The target is a lipoprotein from Desulfovibrionaceae.

Target sequence, possibly a single domain: MSMRARAGLLVVLCLLMGACGYRWQGFDDPAVGSVIGDGSKTLKIDRVEQSSMFPWVPYYLRSLIRDEVNLRKLARWVDSGDADYTMTVRMPSFQIRSYASDAEDVTLLNAATVQLEIVIADGTTGDVVWRSGVVAYSENYENTRESVAIREVLAQAVYRVLDRMQQQDF

Starting nanobody, numbered sequentially along the chain: QVQLQESGGGLVQAGGSLRLSCAASGSTSSIFGMGWYRQAPGKEREFVAAIFDDGGTLYADSVKGRFTISRDNAKNTVYLQMNSLKPEDTAVYYCAVYIRRSKKYAYWGQGTQVTVSS

Here is the predicted structure of the unmutated complex.
Amino acid sequence: MSMRARAGLLVVLCLLMGACGYRWQGFDDPAVGSVIGDGSKTLKIDRVEQSSMFPWVPYYLRSLIRDEVNLRKLARWVDSGDADYTMTVRMPSFQIRSYASDAEDVTLLNAATVQLEIVIADGTTGDVVWRSGVVAYSENYENTRESVAIREVLAQAVYRVLDRMQQQDF
Amino acid sequence: QVQLQESGGGLVQAGGSLRLSCAASGSTSSIFGMGWYRQAPGKEREFVAAIFDDGGTLYADSVKGRFTISRDNAKNTVYLQMNSLKPEDTAVYYCAVYIRRSKKYAYWGQGTQVTVSS
Repeated sequence: MSMRARAGLLVVLCLLMGACGYRWQGFDDPAVGSVIGDGSKTLKIDRVEQSSMFPWVPYYLRSLIRDEVNLRKLARWVDSGDADYTMTVRMPSFQIRSYASDAEDVTLLNAATVQLEIVIADGTTGDVVWRSGVVAYSENYENTRESVAIREVLAQAVYRVLDRMQQQDF
Repeated sequence: QVQLQESGGGLVQAGGSLRLSCAASGSTSSIFGMGWYRQAPGKEREFVAAIFDDGGTLYADSVKGRFTISRDNAKNTVYLQMNSLKPEDTAVYYCAVYIRRSKKYAYWGQGTQVTVSS
């Protein structure tokens, strides 16, 4: 009953688990190819569609996109001047709908729904080189969670449109 | 209807600090967030910071690490602590409140001048 026998079994289990897990995401992975290359190109957000009803939303979208592009290593950000590519963020729809509750039931259900599209253009010519197409995402919520729910809906929509930048079938 | 009263603006030397305050009054029970915007002469209004009812915050990249937004929910007051001020921070600063379940989702203050001399 030696520590060496238990250590040997543990090492074998780790090797077997390593051999079964090939494509682990989230750590210093090499950049996955995208519509704008291998992550070495520069990107600038040219415009984020404004919302008069929710004036904070375009700035939250900008922050979400910048963070996710950095996390995925899709490009290097440029805030002023020229960039290899520009991004336009469109929001064709952003809606809040409330549902009535029974007078004896104080719970009020709401749904936040966003439609989001990203358009990539060549930074020199201005020609559109790619569009994500419209992504719709919706979440139901209770009144006390409205700000969190809206932020989660926007985050999920951003996640999904950026997934499309990395799809090989574009 | 929500009324906003801003205070704390003024003239300060570069590297100095200011604290802006914005108190909301009136129909305040529906406020879920408060924020600050600024506009320099000849420029578009730009976002500075926001704080939400769950404590979440959002900052513009140009002010991260220098500005801190906070709130006192009992007073319906938002604060903007501005440190390490630069001449580029010179602007009129506007308070905004974000409300839920209304035809109007935001109310704006009249603004307070911040001037940072070099």

All structures and binding outcomes described here are computed, not measured.

In the F52S, D53S, R101S mutant, predicted recognition of the target is far poorer than in the starting design. The binder's Phe52, in CDR2, originally lies against the target's Trp56, Ser147 and Arg151, and its neighbor Asp53 hydrogen-bonds to Ser147. Arg101, in CDR3, has no stable partner. The mutant cannot be placed reliably on the target. The lost CDR2 contacts are the likely cause, though the edits are not separated here.

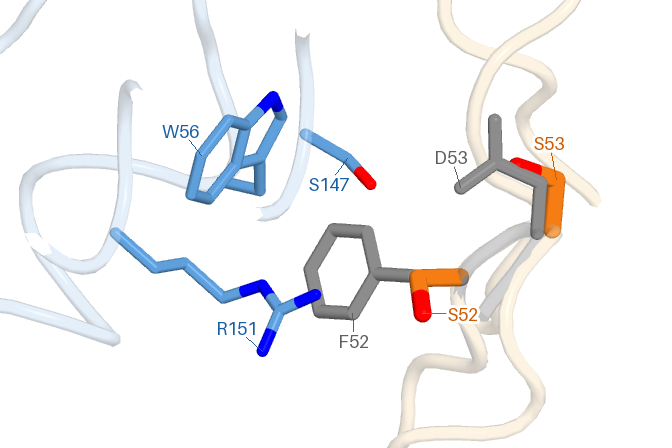
F52S and D53S laid onto the earlier pose near the target's Trp56, Ser147 and Arg151, with old side chains gray, new ones orange and target residues blue. Throughout, dashed lines are the polar contacts of just the one model drawn; some don't hold up in repeat predictions, and the text doesn't count them.

The R101K mutant likely binds on a par with the starting design. Where arginine makes no lasting contact, lysine keeps the positive charge and hydrogen-bonds to the target's Ser98, Asn110 and Asn143. These bonds bring no clear gain, perhaps because exposed polar groups are served about as well by water. Arg101 stays.

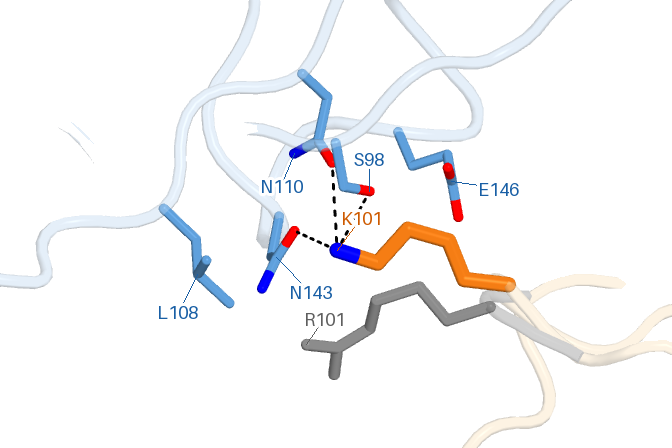
R101K near the target's Ser98, Asn110 and Asn143.

For F52G against the starting design, the predicted advantage lies heavily with the starting design. Glycine removes the ring that meets the target's Trp56, Ser147 and Arg151, and no dependable pose is found. This lone edit suggests that the phenylalanine is an anchor: its ring offers nonpolar surface to tryptophan and a flat face to arginine. Glycine may also loosen the loop.

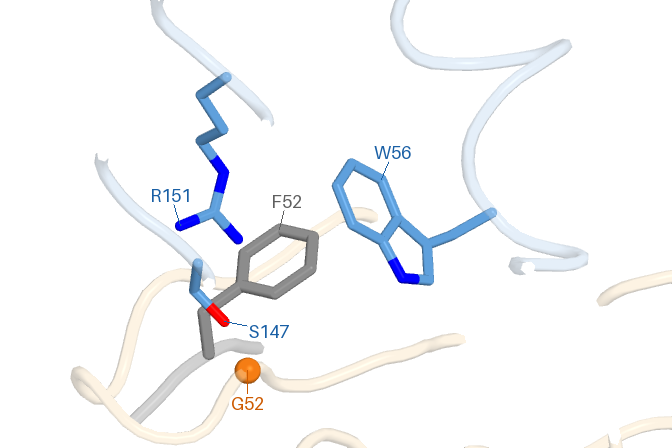
F52G near the target's Trp56, Ser147 and Arg151.

The D53S, R100K, R101N mutant is expected to associate with the target much less readily than the starting design. The binder's Asp53 normally hydrogen-bonds to the target's Ser147, while Arg100 in CDR3 rests against the target's Glu146 and forms a salt bridge with it. Arg101 is largely free. Serine is shorter than aspartate and uncharged, and lysine lacks arginine's broad hydrogen-bonding tip. Either might matter, but the mutant's pose is too uncertain to tell.

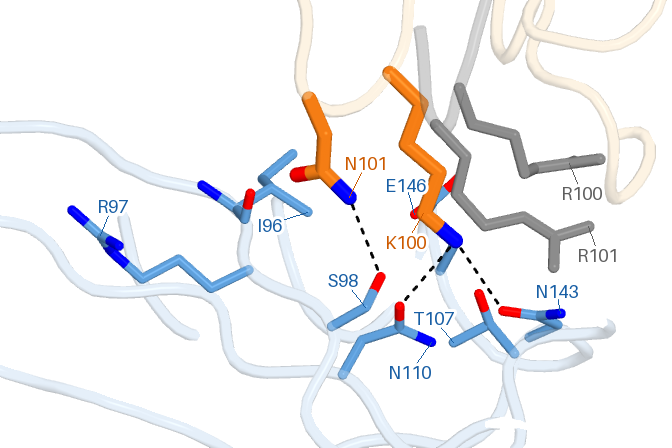
R100K and R101N near the target's Ser98, Asn110, Asn143 and Glu146.

Together, F32L, G56Y and Y105F render the binder more potent at binding the target in the prediction. In CDR2, Gly56 offers no steady contact, whereas the new tyrosine lies against the target's Tyr60 and Arg151, both good partners for an aromatic ring. In CDR1, Phe32 contacts the target's Trp56 and Ser147, and its leucine replacement meets Glu146 instead. In CDR3, Tyr105 rests on the target's Met53 and Phe54, but phenylalanine only grazes Ser52. The added ring at binder position 56 is a plausible source of the gain, though it is not tested alone. All three edits carry forward into the best design so far.

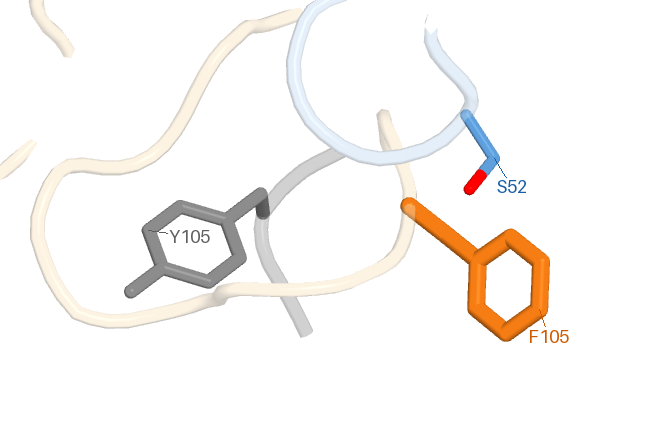
Y105F near the target's Ser52, with the old binder laid onto the new pose.

The call for Y98N is that predicted binding is up on the best design so far. The binder's Tyr98, in CDR3, by now only brushes the target's Trp56. Asparagine hydrogen-bonds to that tryptophan and to the backbone of the target's Met53, and sits against Phe54. The nanobody's framework also gains contacts: Tyr37 meets the target's Pro55 and bonds to the backbone of Trp56, while Phe47 reaches Trp56. Replacing a poorly engaged side chain seems to let this stretch of the target settle more closely. Asn98 is kept.

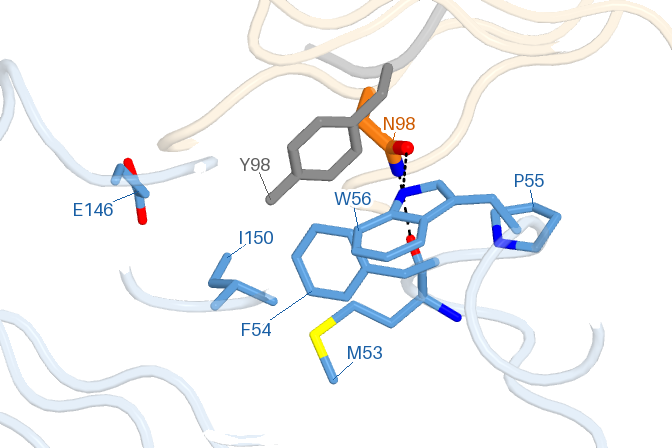
Y98N near the target's Met53, Phe54, Pro55 and Trp56.

In the L58S, R100A, R101K mutant, modelled recognition is much poorer than in the best design so far, and no reliable pose emerges. The binder's Leu58, in CDR2, covers the target's Tyr59 and Tyr60, which a small polar serine is ill suited to do. Alanine cannot reproduce Arg100's salt bridge to the target's Glu146 or its reach to Asn143. Arg101 only skims the target's Ser98, Thr107 and Asn143, and R101K was neutral earlier, so suspicion falls on the other two edits.

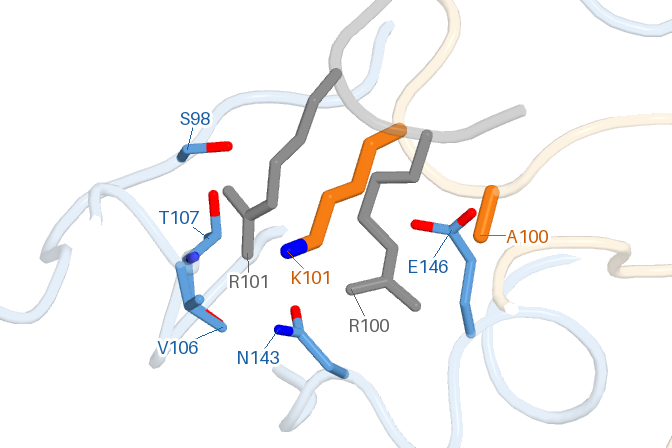
R100A and R101K near the target's Ser98, Thr107, Asn143 and Glu146.

With R101S, the binder likely holds about as tightly as the best design so far. Arginine's glancing contacts with the target's Ser98, Thr107 and Asn143 disappear, and serine makes no steady ones. Neither length nor positive charge appears necessary here. The edit is not adopted.

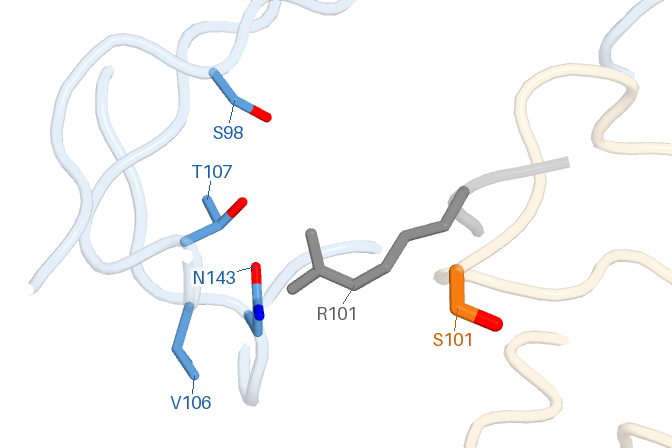
R101S near the target's Ser98, Thr107 and Asn143.

Comparing L32V, Y56W, L58V with the best design so far gives the latter a large predicted advantage. The valines shorten the leucines that meet the target's Glu146 and its Tyr59 and Tyr60. Tryptophan enlarges the binder ring lying against the target's Tyr60 and Arg151. Each edit keeps the general chemistry while changing shape, so fit may be the problem, but without a trustworthy pose the cause remains open.

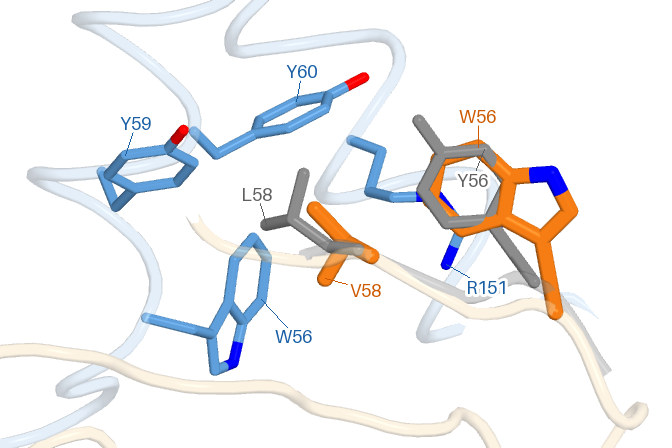
Y56W and L58V laid onto the earlier pose near the target's Tyr59, Tyr60 and Arg151.

The F52A, R101Y, F105Y mutant is predicted to associate far less readily than the best design so far, and its placement is unresolved. Alanine removes the binder ring that meets the target's Trp56 and Arg151. R101Y puts a bulky ring at a lightly engaged position, and F105Y restores the original hydroxyl to a side chain now resting on the target's Met53 and Phe54. Given the F52G result, losing Phe52 could be explanation enough.

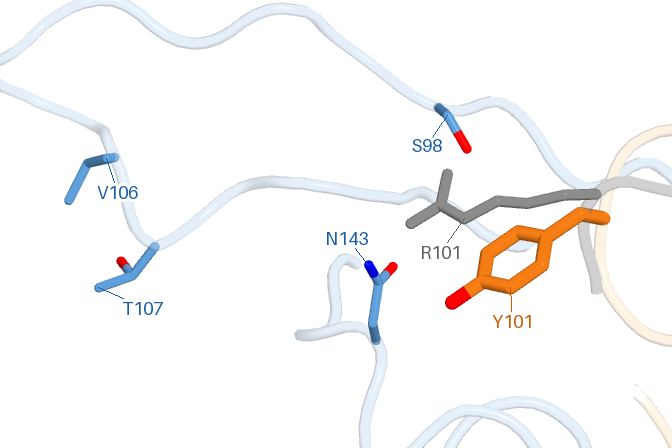
R101Y near the target's Ser98, Thr107 and Asn143.

The edits F52Y, Y56N and Y59F render the binder much less potent in the prediction than the best design so far. F52Y adds a hydroxyl to the ring against the target's Trp56 and Arg151, and Y56N removes the ring against the target's Tyr60 and Arg151. The binder's Tyr59 bonds to the target's Tyr59 through its own backbone, which phenylalanine could in principle still do. No convincing pose is obtained. Disturbing both rings around the target's Arg151 may be costly, but this does not show that F52Y alone would be.

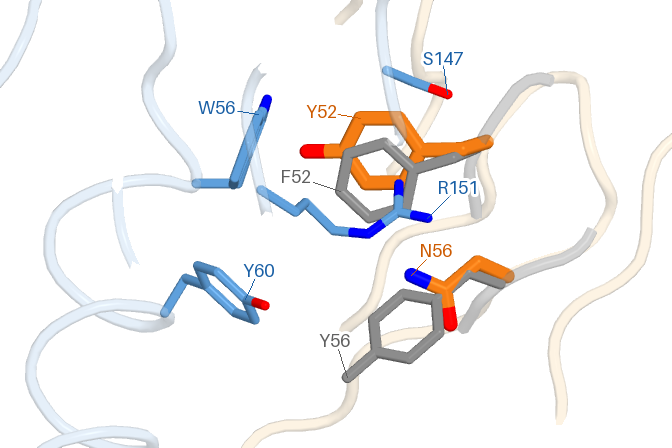
F52Y and Y56N laid onto the earlier pose near the target's Trp56, Tyr60 and Arg151.

For L32I, L58Q, R101L, the call is that computed binding is sharply down from the best design so far. Isoleucine moves the branch point of the side chain touching the target's Glu146, glutamine brings a polar amide to the target's Tyr59 and Tyr60, and leucine replaces the loosely engaged Arg101. The mutant has no well-defined pose. Poorer nonpolar cover of those tyrosines is one possible reason.

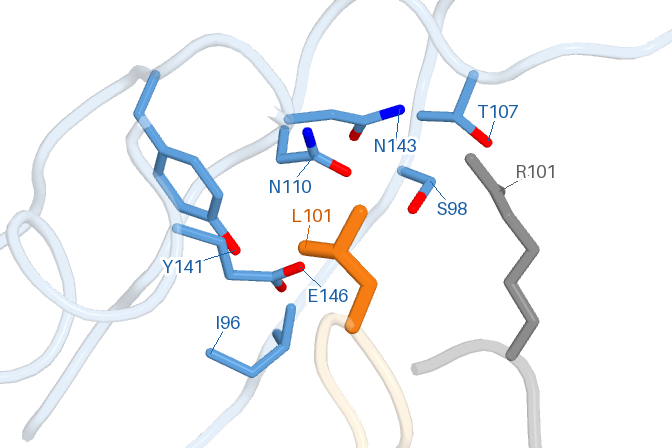
R101L laid onto the earlier pose near the target's Ser98, Thr107 and Asn143.

In the L58F, N98F, R101S mutant, predicted recognition is improved over the best design so far. The binder's Phe58 keeps leucine's partners, the target's Tyr59 and Tyr60, and offers them a broader aromatic face. Phe98 trades asparagine's hydrogen bonds and Phe54 contact for packing against the target's Pro55 and Trp56. Ser101 has no steady partner.

Elsewhere, the binder's Leu32 gains the target's Phe54 and Ser147, and Tyr37 bonds to the backbone of the target's Pro55. The binder's Phe47, Asp61 and Arg100 lose contacts with the target's Trp56, Tyr59 and Asn143, respectively. Since R101S alone was neutral, one or both phenylalanines probably supply the gain. All three edits carry forward.

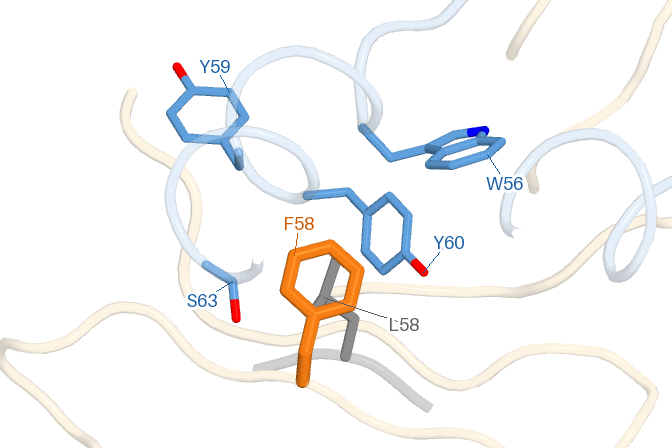
L58F near the target's Trp56, Tyr59, Tyr60 and Ser63.

The L32F, F58L, I99R mutant likely binds far more loosely than the best design so far. Phe32 keeps the target's Glu146 and Ser147 but swaps Phe54 for Trp56, and Leu58 still covers the target's Tyr59 and Tyr60. In CDR3, Ile99 lightly touches the target's Phe54, while arginine finds no stable partner. The binder's Phe52 shifts from the target's Arg151 to Ser147, Arg100 shifts from Phe54 to Asn143, and Tyr37 loses the target's Tyr59. Weaker cover of the target's Phe54 may contribute, but the contacts do not clearly account for so large a drop.

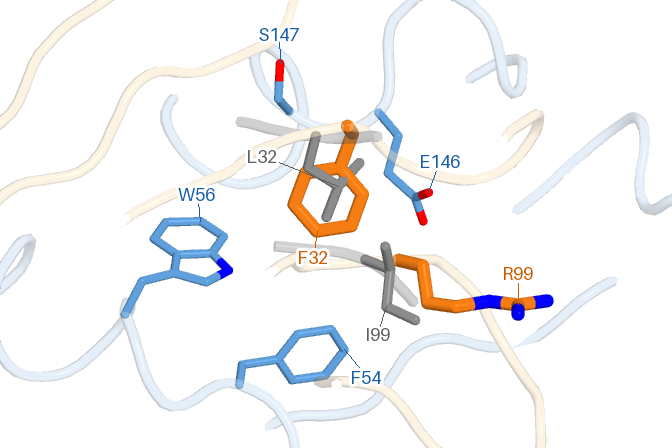
L32F and I99R near the target's Phe54, Trp56, Glu146 and Ser147.

For L32R, F58I, F98I against the best design so far, the predicted advantage goes to the existing design by a wide margin. Arginine puts a charge where the binder's Leu32 meets the target's Phe54, Glu146 and Ser147. The isoleucines replace flat rings lying against the target's Tyr59 and Tyr60 and its Pro55 and Trp56. The mutant cannot be positioned with confidence, so no favorable pairing of arginine with Glu146 is established.

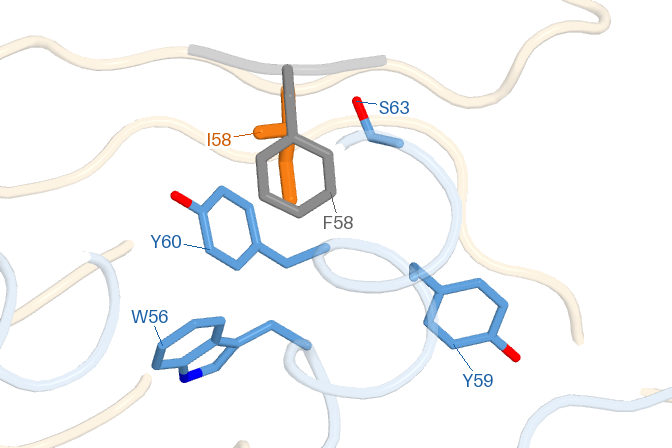
F58I laid onto the earlier pose near the target's Trp56, Tyr59, Tyr60 and Ser63.

The best design overall carries F32L, G56Y, L58F, Y98F, R101S and Y105F. It has a confidently modelled interface and is predicted to bind far better than the start.

Final sequence: QVQLQESGGGLVQAGGSLRLSCAASGSTSSILGMGWYRQAPGKEREFVAAIFDDGYTFYADSVKGRFTISRDNAKNTVYLQMNSLKPEDTAVYYCAVFIRSSKKFAYWGQGTQVTVSS

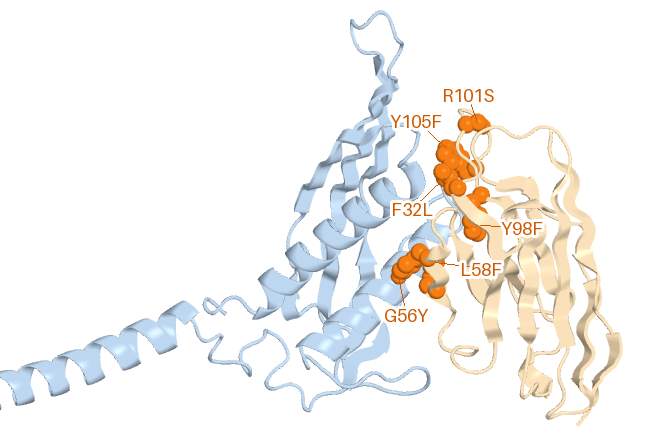
The final complex, with the target pale blue, the binder pale orange and side chains that differ from the start as orange spheres.

The predictions favor a binder that covers the target's nonpolar and aromatic residues from Met53 to Tyr60. Binder Phe52, against the target's Trp56 and Arg151, has the clearest support. The favored design adds Tyr56 against the target's Tyr60 and Arg151, and Phe58 across its Tyr59 and Tyr60. Binder Leu32 and Phe105 cover the target's Phe54, while Phe98, Ala106 and framework Trp108 surround its Pro55. Framework Tyr37 and Phe47 meet the target's Tyr59. Position 98 appears to accept either hydrogen bonding by asparagine or packing by phenylalanine.

Polar contacts complete the modelled interface: binder Asp53 pairs with the target's Ser147, Asp54 with Arg151, Asp61 with Arg66, and Arg100 with Glu146 and Asn110. None is tested alone, and Asp61 also lies near the like-charged target Asp79. Binder position 101 accepts arginine, lysine or serine with little predicted difference.

Above all, the predictions argue against removing the ring at binder position 52. On the weaker evidence of combined edits, they also disfavor polar or beta-branched residues at binder position 58 and replacing Leu32, Asp53, Tyr56 or Arg100.